Client: One tyrosine stands out on my target, with a binder phenylalanine and leucine both resting against it. The target is a response regulator receiver protein from Cyanophyceae.

Target sequence: MNYQKEKFTLLIANDDEDTRFLVKEALKEVRLAITSEFVENGEQVLDYLYRRGQYLGSSNWHQPDLILLDLNMPRLDGRETLTSIRSDPHLQQIPVVILTTSHRRGDILLCYRLGANSFISKPVTFEGLLEVMKTLCEYWFEIVSLPPDM

Starting minibinder: SKKYTKEEAKELVRKVKEAFEAWDEEDEDEDEEIEEIAKELAEVADRGPEELPDELFEKHKEWAEKLKKLDPENAGLNAMLTLAAALERALNQ

Here is the predicted structure of the unmutated complex.
């Protein structure tokens, strides 16, 4: 198996401090070279992507290879955030995976229509979250590393 | 058994997109059409298009099994959504 991309930049948006902590701990167990950035709402997602506000002039900024996005966030929620990402030709290609507590079929279908690449109901255990994060990163890292003319 | 062609995979992605755009108005009432499309997508995951790496489909099978454990009631929908989006990305790159 040949790896075409050696670093993976992951942007995680979630307003729940405990979820951000557990995702951070799970990423320590993933054996890929991952740079992770954590934000607390959709407005911060867009500020990061456009390098504005608190991210203006950041010296180690990288466009994310994957965005892990919660639906229920203050200021700009996940649905509004996803819509904004997909409406911008410079951002619309970034894979967005929803990680949220919802199991609602209506939420799943709406997210797909808005352009989500996957929808994951957040596991209740750390072991479940760890398995999700390992598989998610390996899956999407493989996809973003595919050659253009496959 | 033979792999799917690239054209067959593209057509299946179109079917997924059309099914979900039409479905939006009723919230939860499209089970037969979605089931048929999920069945076709499972066959693509099993055999893969000729021009895409087998590793993608092996990883998708692992992902689909985890989706079954995480959300059994929506596992087919989530697997379909994920594969269609992954195929669309791979086929348009």
């Amino acid at each position: 198996m040949n790896y075409q991309k050696e670093k993976f930049t992951l942007l995680i948006a979630n307003d729940d401090e405990d979820t951000r902590f557990l995702v951070k701990e799970a990423l320590k167990e993933v054996r890929l070279a991952i740079t992770s950035e954590f934000v607390e709402n959709g407005e911060q997602v867009l500020d990061y992507l456009y390098r504005r506000g608190q991210y203006l002039g950041s010296s180690n900024w990288h466009q994310p290879d994957l965005i892990l996005l919660d639906l229920n966030m203050p200021r700009l929620d996940g649905r509004e955030t996803l819509t904004s990402i997909r409406s911008d030709p410079h951002l619309q290609q970034i894979p967005v995976v929803i990680l949220t507590t919802s199991h609602r079929r209506g939420d799943i279908l709406l997210c797909y229509r808005l352009g989500a690449n996957s929808f994951i109901s957040k596991p209740v255990t750390f072991e479940g979250l760890l398995e999700v994060m390992k598989t998610l990163c390996e899956y999407w890292f493989e996809i973003v590393s595919l050659p253009p003319d496959m | 058994s033979k792999k799917y062609t690239k054209e067959e995979a593209k057509e299946l992605v179109r079917k997924v997109k059309e099914a979900f755009e039409a479905w939006d108005e009723e919230d939860e009432d499209e089970d037969e059409e979605i089931e048929e499309i999920a069945k076709e997508l499972a066959e693509v995951a099993d055999r893969g298009p000729e021009e895409l790496p087998d590793e993608l489909f092996e990883k998708h099978k692992e992902w689909a099994e985890k989706l079954k454990k995480l959300d059994p009631e929506n596992a087919g929908l989530n697997a379909m959504l994920t594969l269609a989006a992954a195929l669309e990305r791979a086929l348009n790159q």

Consultant: That is target Tyr112, met by binder Phe20 and Leu81. The binder has 93 residues, so higher numbers always belong to the target. All structures and binding effects here are computed, not measured in a laboratory.

Client: What happens to affinity with p.Glu21Asp + p.Ala86Arg? Binder Glu21 grazes target Arg113, and Ala86 grazes Tyr139.

Consultant: Predicted affinity falls sharply, so the starting design remains the current lead. No reliable bound arrangement emerges. Arginine may be too bulky beside Tyr139, though either substitution could be responsible.

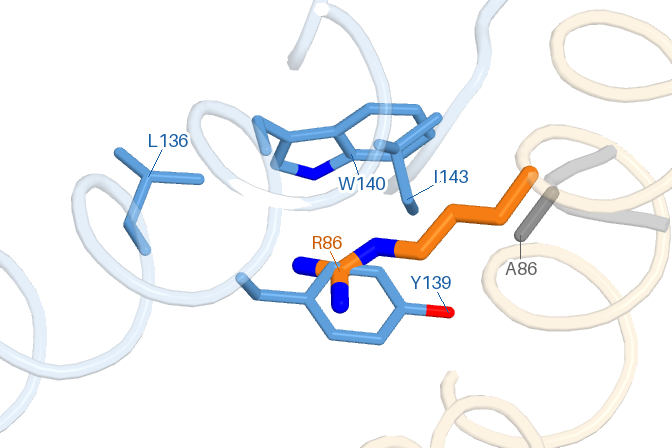
Binder p.Ala86Arg is overlaid on the earlier pose near target Tyr139 and Trp140, with the old side chain gray, the new one orange and target residues blue. Here and below, any dashes link polar atoms that lie close in one sampled model; a bond that most other predictions lack is treated as absent in the text.

Client: How would you categorise p.His60Phe + p.Asn74Asp? Binder His60 brushes target Tyr139, while Asn74 hydrogen-bonds to the His103 backbone and touches Ile108.

Consultant: Strongly affinity-reducing in the prediction, so both are dropped. The binder's placement becomes uncertain. Aspartate lacks asparagine's hydrogen-bond donor, a plausible cost that cannot be separated from the histidine replacement.

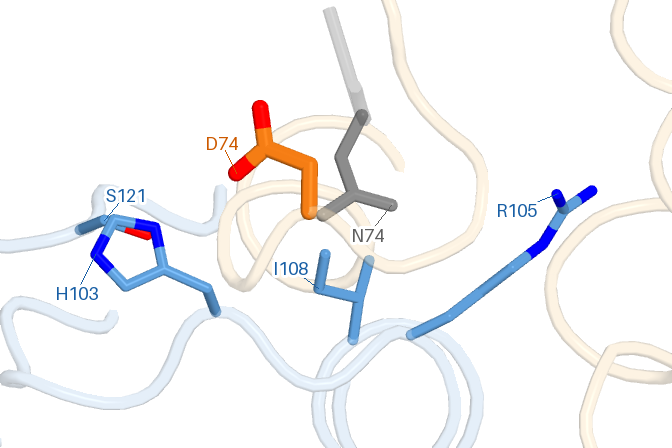
Binder p.Asn74Asp is overlaid on the earlier pose near target His103, Arg105 and Ile108.

Client: Is p.Asp31Asn + p.Leu70Phe bad news for binding? Binder Asp31 forms a salt bridge with target Arg105, and Leu70 lies against Pro123 and Val132.

Consultant: Yes, very bad news for predicted binding, and the current lead stays. There is no dependable complex to inspect. Losing the charge pair, crowding Pro123 with a ring, or both could explain it.

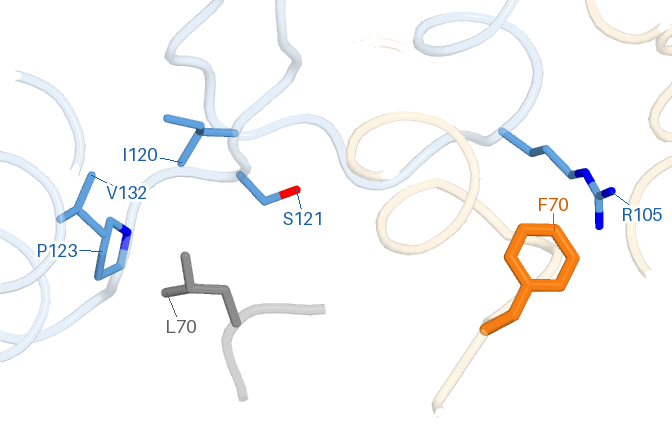
Binder p.Leu70Phe is overlaid on the earlier pose near target Pro123 and Val132.

Client: Does p.Glu21Arg + p.Leu67Val give the target a stronger partner? Binder Glu21 and Leu67 only skim target Arg113 and Phe119, respectively.

Consultant: No, an equivalent one is predicted, and neither is kept. Arg21 still skims Arg113, while Val67 makes no lasting contact. Such marginal contacts probably contribute little.

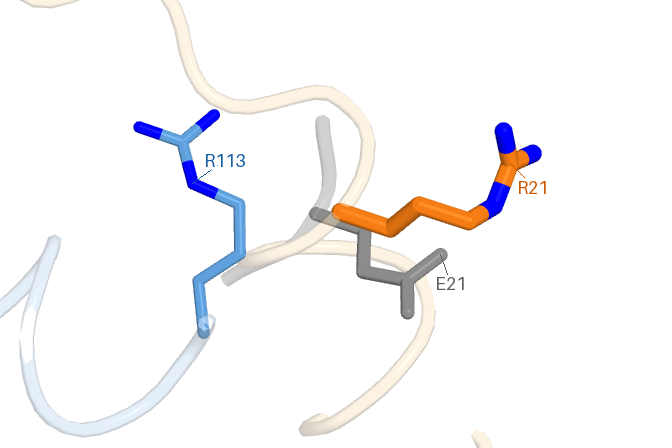
Binder p.Glu21Arg is shown with target Arg113.

Client: What happens to affinity with p.Leu81Met? Binder Leu81, on helix 4, rests against target Tyr112.

Consultant: Predicted affinity rises sharply, making this the current lead. Met81 still meets Tyr112. Elsewhere, binder Trp23 reaches Arg113, Glu35 gains a salt bridge and Asn74 a hydrogen bond to Arg105, and Asp71 loses its bond to Ser121. Flexible, unbranched methionine may let the surrounding interface settle better.

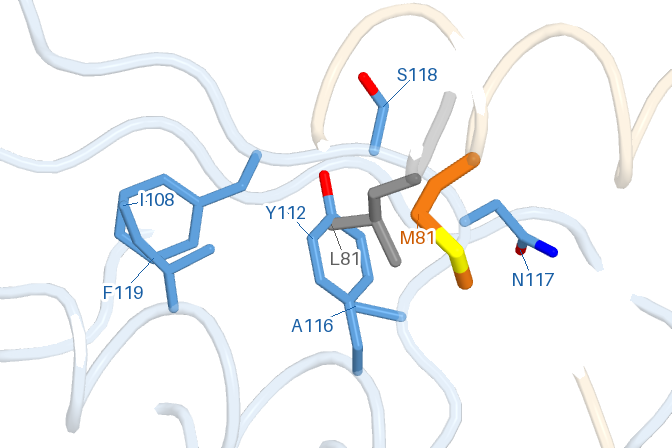
Binder p.Leu81Met is shown with target Ile108, Tyr112 and Phe119.

Client: How would you categorise p.Glu35Asn? Binder Glu35, on helix 2, makes that salt bridge to target Arg105.

Consultant: Strongly affinity-reducing, as modelled, so Glu35 stays. Asn35 has no stable contact, and Asn74's bond to Arg105 also goes, although some contacts appear elsewhere. The negative charge probably helps position Arg105 in this design.

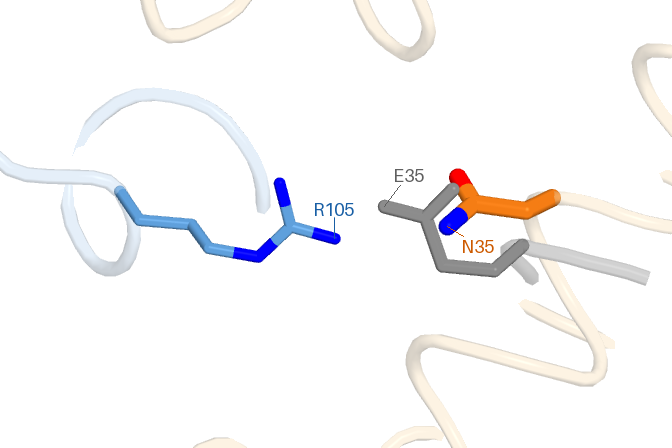
Binder p.Glu35Asn is shown with target Arg105.

Client: Is p.Glu51Pro + p.Asn78Asp + p.Gln93Tyr bad news? Binder Glu51 grazes target Met150, Asn78 hydrogen-bonds to Tyr112, and binder Gln93 touches Pro148.

Consultant: Yes, predicted binding is far worse, and none is kept. No convincing complex forms in the model. Placing a charge against Tyr112 may be costly, but proline could also distort its loop.

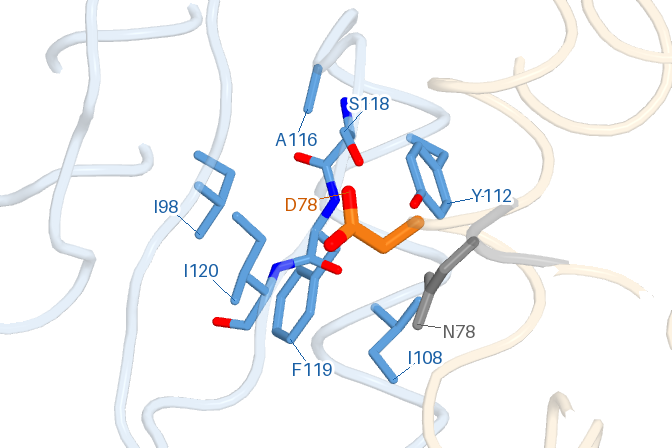
Binder p.Asn78Asp is overlaid on the earlier pose near target Ile108, Tyr112 and Phe119.

Client: Does p.Trp23Tyr + p.Leu56Ile + p.His60Met make a stronger partner? Binder Trp23 covers target Leu109, Leu110 and Arg113; Leu56 meets Tyr139, Ile143 and Leu146; and His60 hydrogen-bonds to Tyr139.

Consultant: No, a much weaker one is predicted, so the current lead stands. Its placement is unresolved. A smaller ring at 23 or a lost hydrogen bond at 60 might matter, but no substitution is isolated.

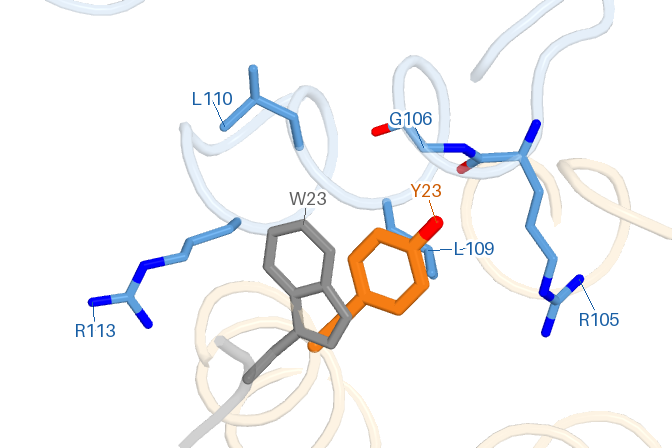
Binder p.Trp23Tyr is overlaid on the earlier pose near target Leu109, Leu110 and Arg113.

Client: What happens to affinity with p.Leu56Ala + p.Asn74Arg? Binder Leu56 has those same contacts, while Asn74 bonds to target Arg105 and touches Ile108.

Consultant: Computed affinity falls steeply, and both are discarded. Without a trustworthy complex, I can only infer that alanine gives up nonpolar contact or that arginine repels Arg105.

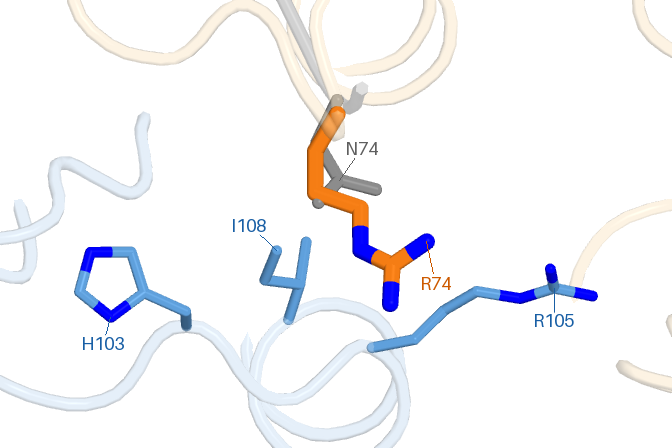
Binder p.Asn74Arg is shown with target His103, Arg105 and Ile108.

Client: How would you categorise p.Lys66Ala + p.Leu70Val? On binder helix 3, Lys66 forms a salt bridge with target Glu131 and touches Thr135; Leu70 meets Pro123 and Val132.

Consultant: Affinity-enhancing in the prediction, and both join the current lead. Ala66 only grazes Glu131, and Val70 keeps Pro123. Binder Lys69 takes over the salt bridge, though Glu62 comes near the like-charged Glu138. Smaller side chains may seat this helix more comfortably.

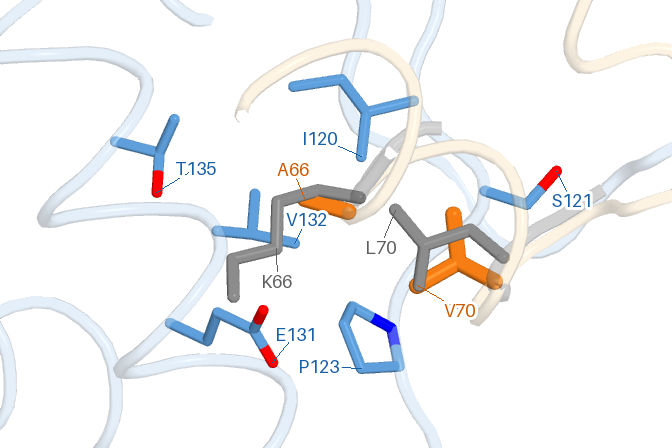
Binder p.Lys66Ala + p.Leu70Val is shown with target Pro123, Glu131, Val132 and Thr135.

Client: Is p.Trp63Met + p.Thr82Phe bad news? Binder Trp63 lies among target Ile120, Val132, Thr135, Leu136 and Tyr139. Thr82 hydrogen-bonds to Ser118 and touches Tyr139 and Trp140.

Consultant: No, neither good nor bad for predicted binding, so neither is adopted. Met63 retains only Thr135, while Phe82 meets Ser118, Leu136 and Tyr139. The new ring may fill space the tryptophan vacates.

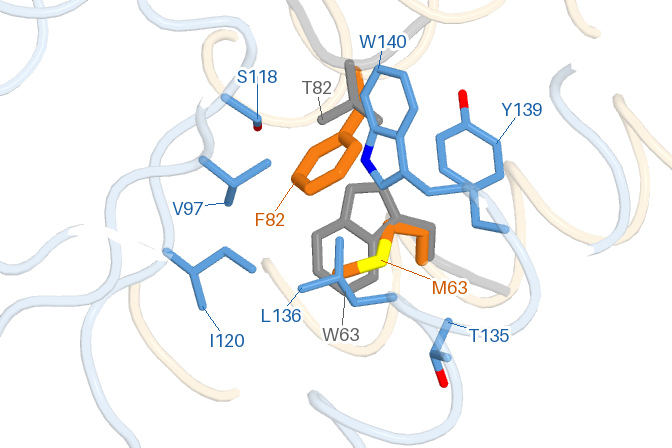
Binder p.Trp63Met + p.Thr82Phe is shown with target Ser118, Thr135, Leu136 and Tyr139.

Client: Does p.Pro49Val + p.Leu56Phe + p.Trp63Tyr make a stronger partner? Binder Pro49 has no regular contact, Leu56 touches target Ile143, and Trp63 occupies that largely nonpolar patch.

Consultant: Yes, a stronger one is predicted, and it becomes the current lead. Val49 stays clear, and Phe56 keeps Ile143. Tyr63 retains most of the patch, reaches Trp140 and hydrogen-bonds to Ser118. Binder Leu67 gains Ile120, while the Glu35 salt bridge is among the losses. A ring bearing a hydroxyl may suit this patch's polar edge, but the credit belongs to the combination.

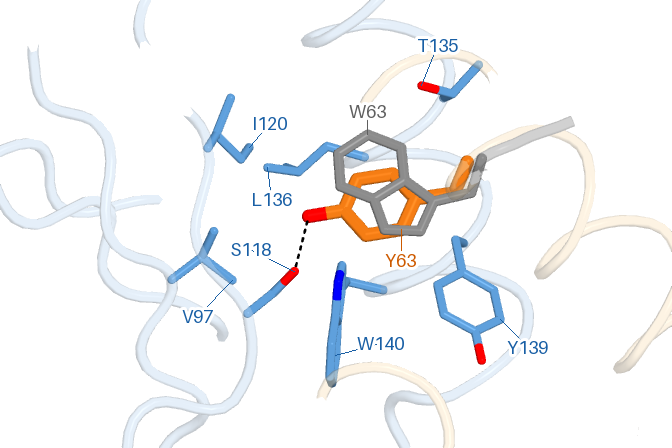
Binder p.Trp63Tyr is shown with target Ser118, Ile120, Leu136 and Trp140.

Client: What happens to affinity with p.Asn74Glu? From its loop, binder Asn74 bonds to target Arg105 and the His103 backbone, and touches Ile108.

Consultant: Predicted affinity falls sharply, so Asn74 stays. Glu74 keeps Ile108 but loses the hydrogen bonds, and Tyr63 loses packing against Ser118, Tyr139 and Trp140. Since the aspartate and arginine designs also fare poorly, a short neutral amide seems to fit here.

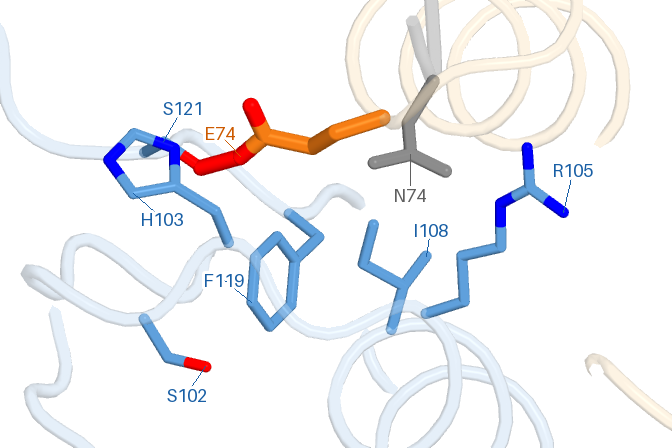
Binder p.Asn74Glu is shown with target His103, Arg105 and Ile108.

Client: How would you categorise p.Asp29Glu + p.Glu51Asp? Neither binder residue consistently touches the target in the current lead.

Consultant: Affinity-neutral, as computed, and not carried forward. Glu29 remains out of contact, and Asp51 just brushes target Pro148. Both keep their charge away from the main interface, which probably explains it.

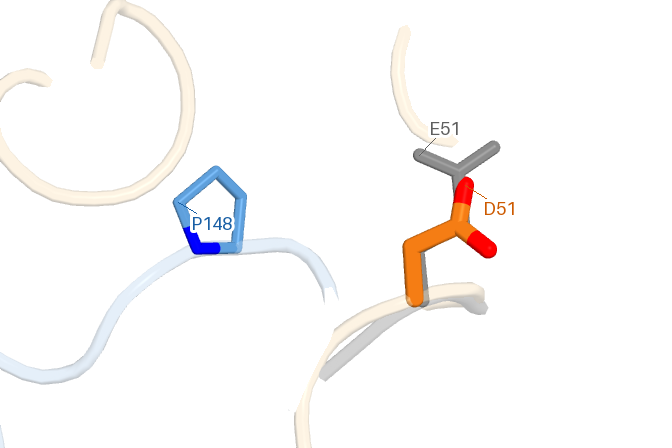
Binder p.Glu51Asp is shown with target Pro148.

Client: Is p.Lys59Ile + p.Ala85Arg bad news? Binder Lys59 forms a salt bridge with target Glu138 and touches Ile143; Ala85 rests on Asn117.

Consultant: No, predicted binding is about the same, and the current lead stays. Ile59 lies against Glu138, Tyr139 and Ile143, while Arg85 bonds to the backbones of Tyr112 and Ala116. These gains may be offset by losing the salt bridge and some packing at Tyr63 and Ala66.

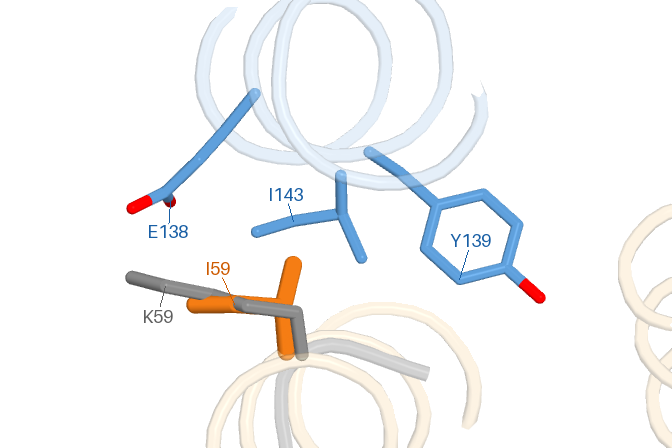
Binder p.Lys59Ile is shown with target Glu138, Tyr139 and Ile143.

Client: Does p.Asn78Ile + p.Ala79Ser + p.Ala90Arg make a stronger partner? Binder Asn78 hydrogen-bonds to target Tyr112, and neither alanine has a lasting contact.

Consultant: No, an equivalent one is expected, so none is kept. Ile78 meets Ile108 and Phe119, Ser79 stays clear, and Arg90 bonds to the Ile143 backbone and touches Val144. Nonpolar packing may replace the bond at 78, but the contacts don't explain why the additions bring no gain.

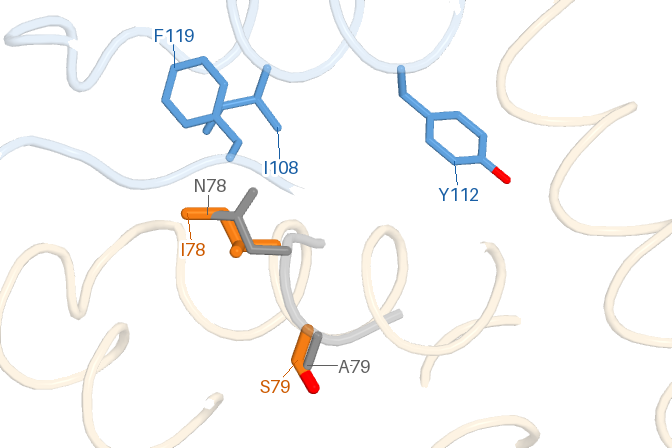
Binder p.Asn78Ile + p.Ala79Ser is shown with target Ile108, Tyr112 and Phe119.

Client: Which design is best overall?

Consultant: The one carrying p.Pro49Val + p.Leu56Phe + p.Trp63Tyr + p.Lys66Ala + p.Leu70Val + p.Leu81Met. It is predicted to bind far better than the start, with a confidently modelled interface.

Its sequence: SKKYTKEEAKELVRKVKEAFEAWDEEDEDEDEEIEEIAKELAEVADRGVEELPDEFFEKHKEYAEALKKVDPENAGLNAMMTLAAALERALNQ

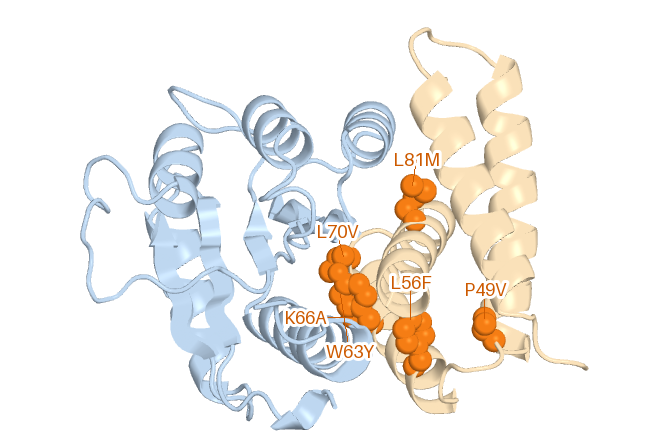
The whole complex shows the target in pale blue and the binder in pale orange, with side chains that differ from the start as orange spheres.

Client: So what does this target want from a binder?

Consultant: The predictions favor covering two largely nonpolar patches. Around target Ile108, Leu109 and Tyr112, that means aromatic binder Phe20 and Trp23, aliphatic Leu77 and flexible Met81, the only gain traced to a single substitution. From target Ile120 across to Tyr139 and Ile143, they favor Tyr63, bonded to Ser118, together with Phe56, and the smaller Ala66 and Val70 as a pair.

At the polar rim, they favor neutral binder Asn74 beside target His103 and Arg105, with Lys69 facing Glu131. They argue against a charged residue at 74, and against asparagine at 35, even though the best design lacks the Glu35 salt bridge. Bulk at 70 or 86, an acid at 78, and replacing Trp23 or His60 also look risky, but that evidence comes only from combined substitutions.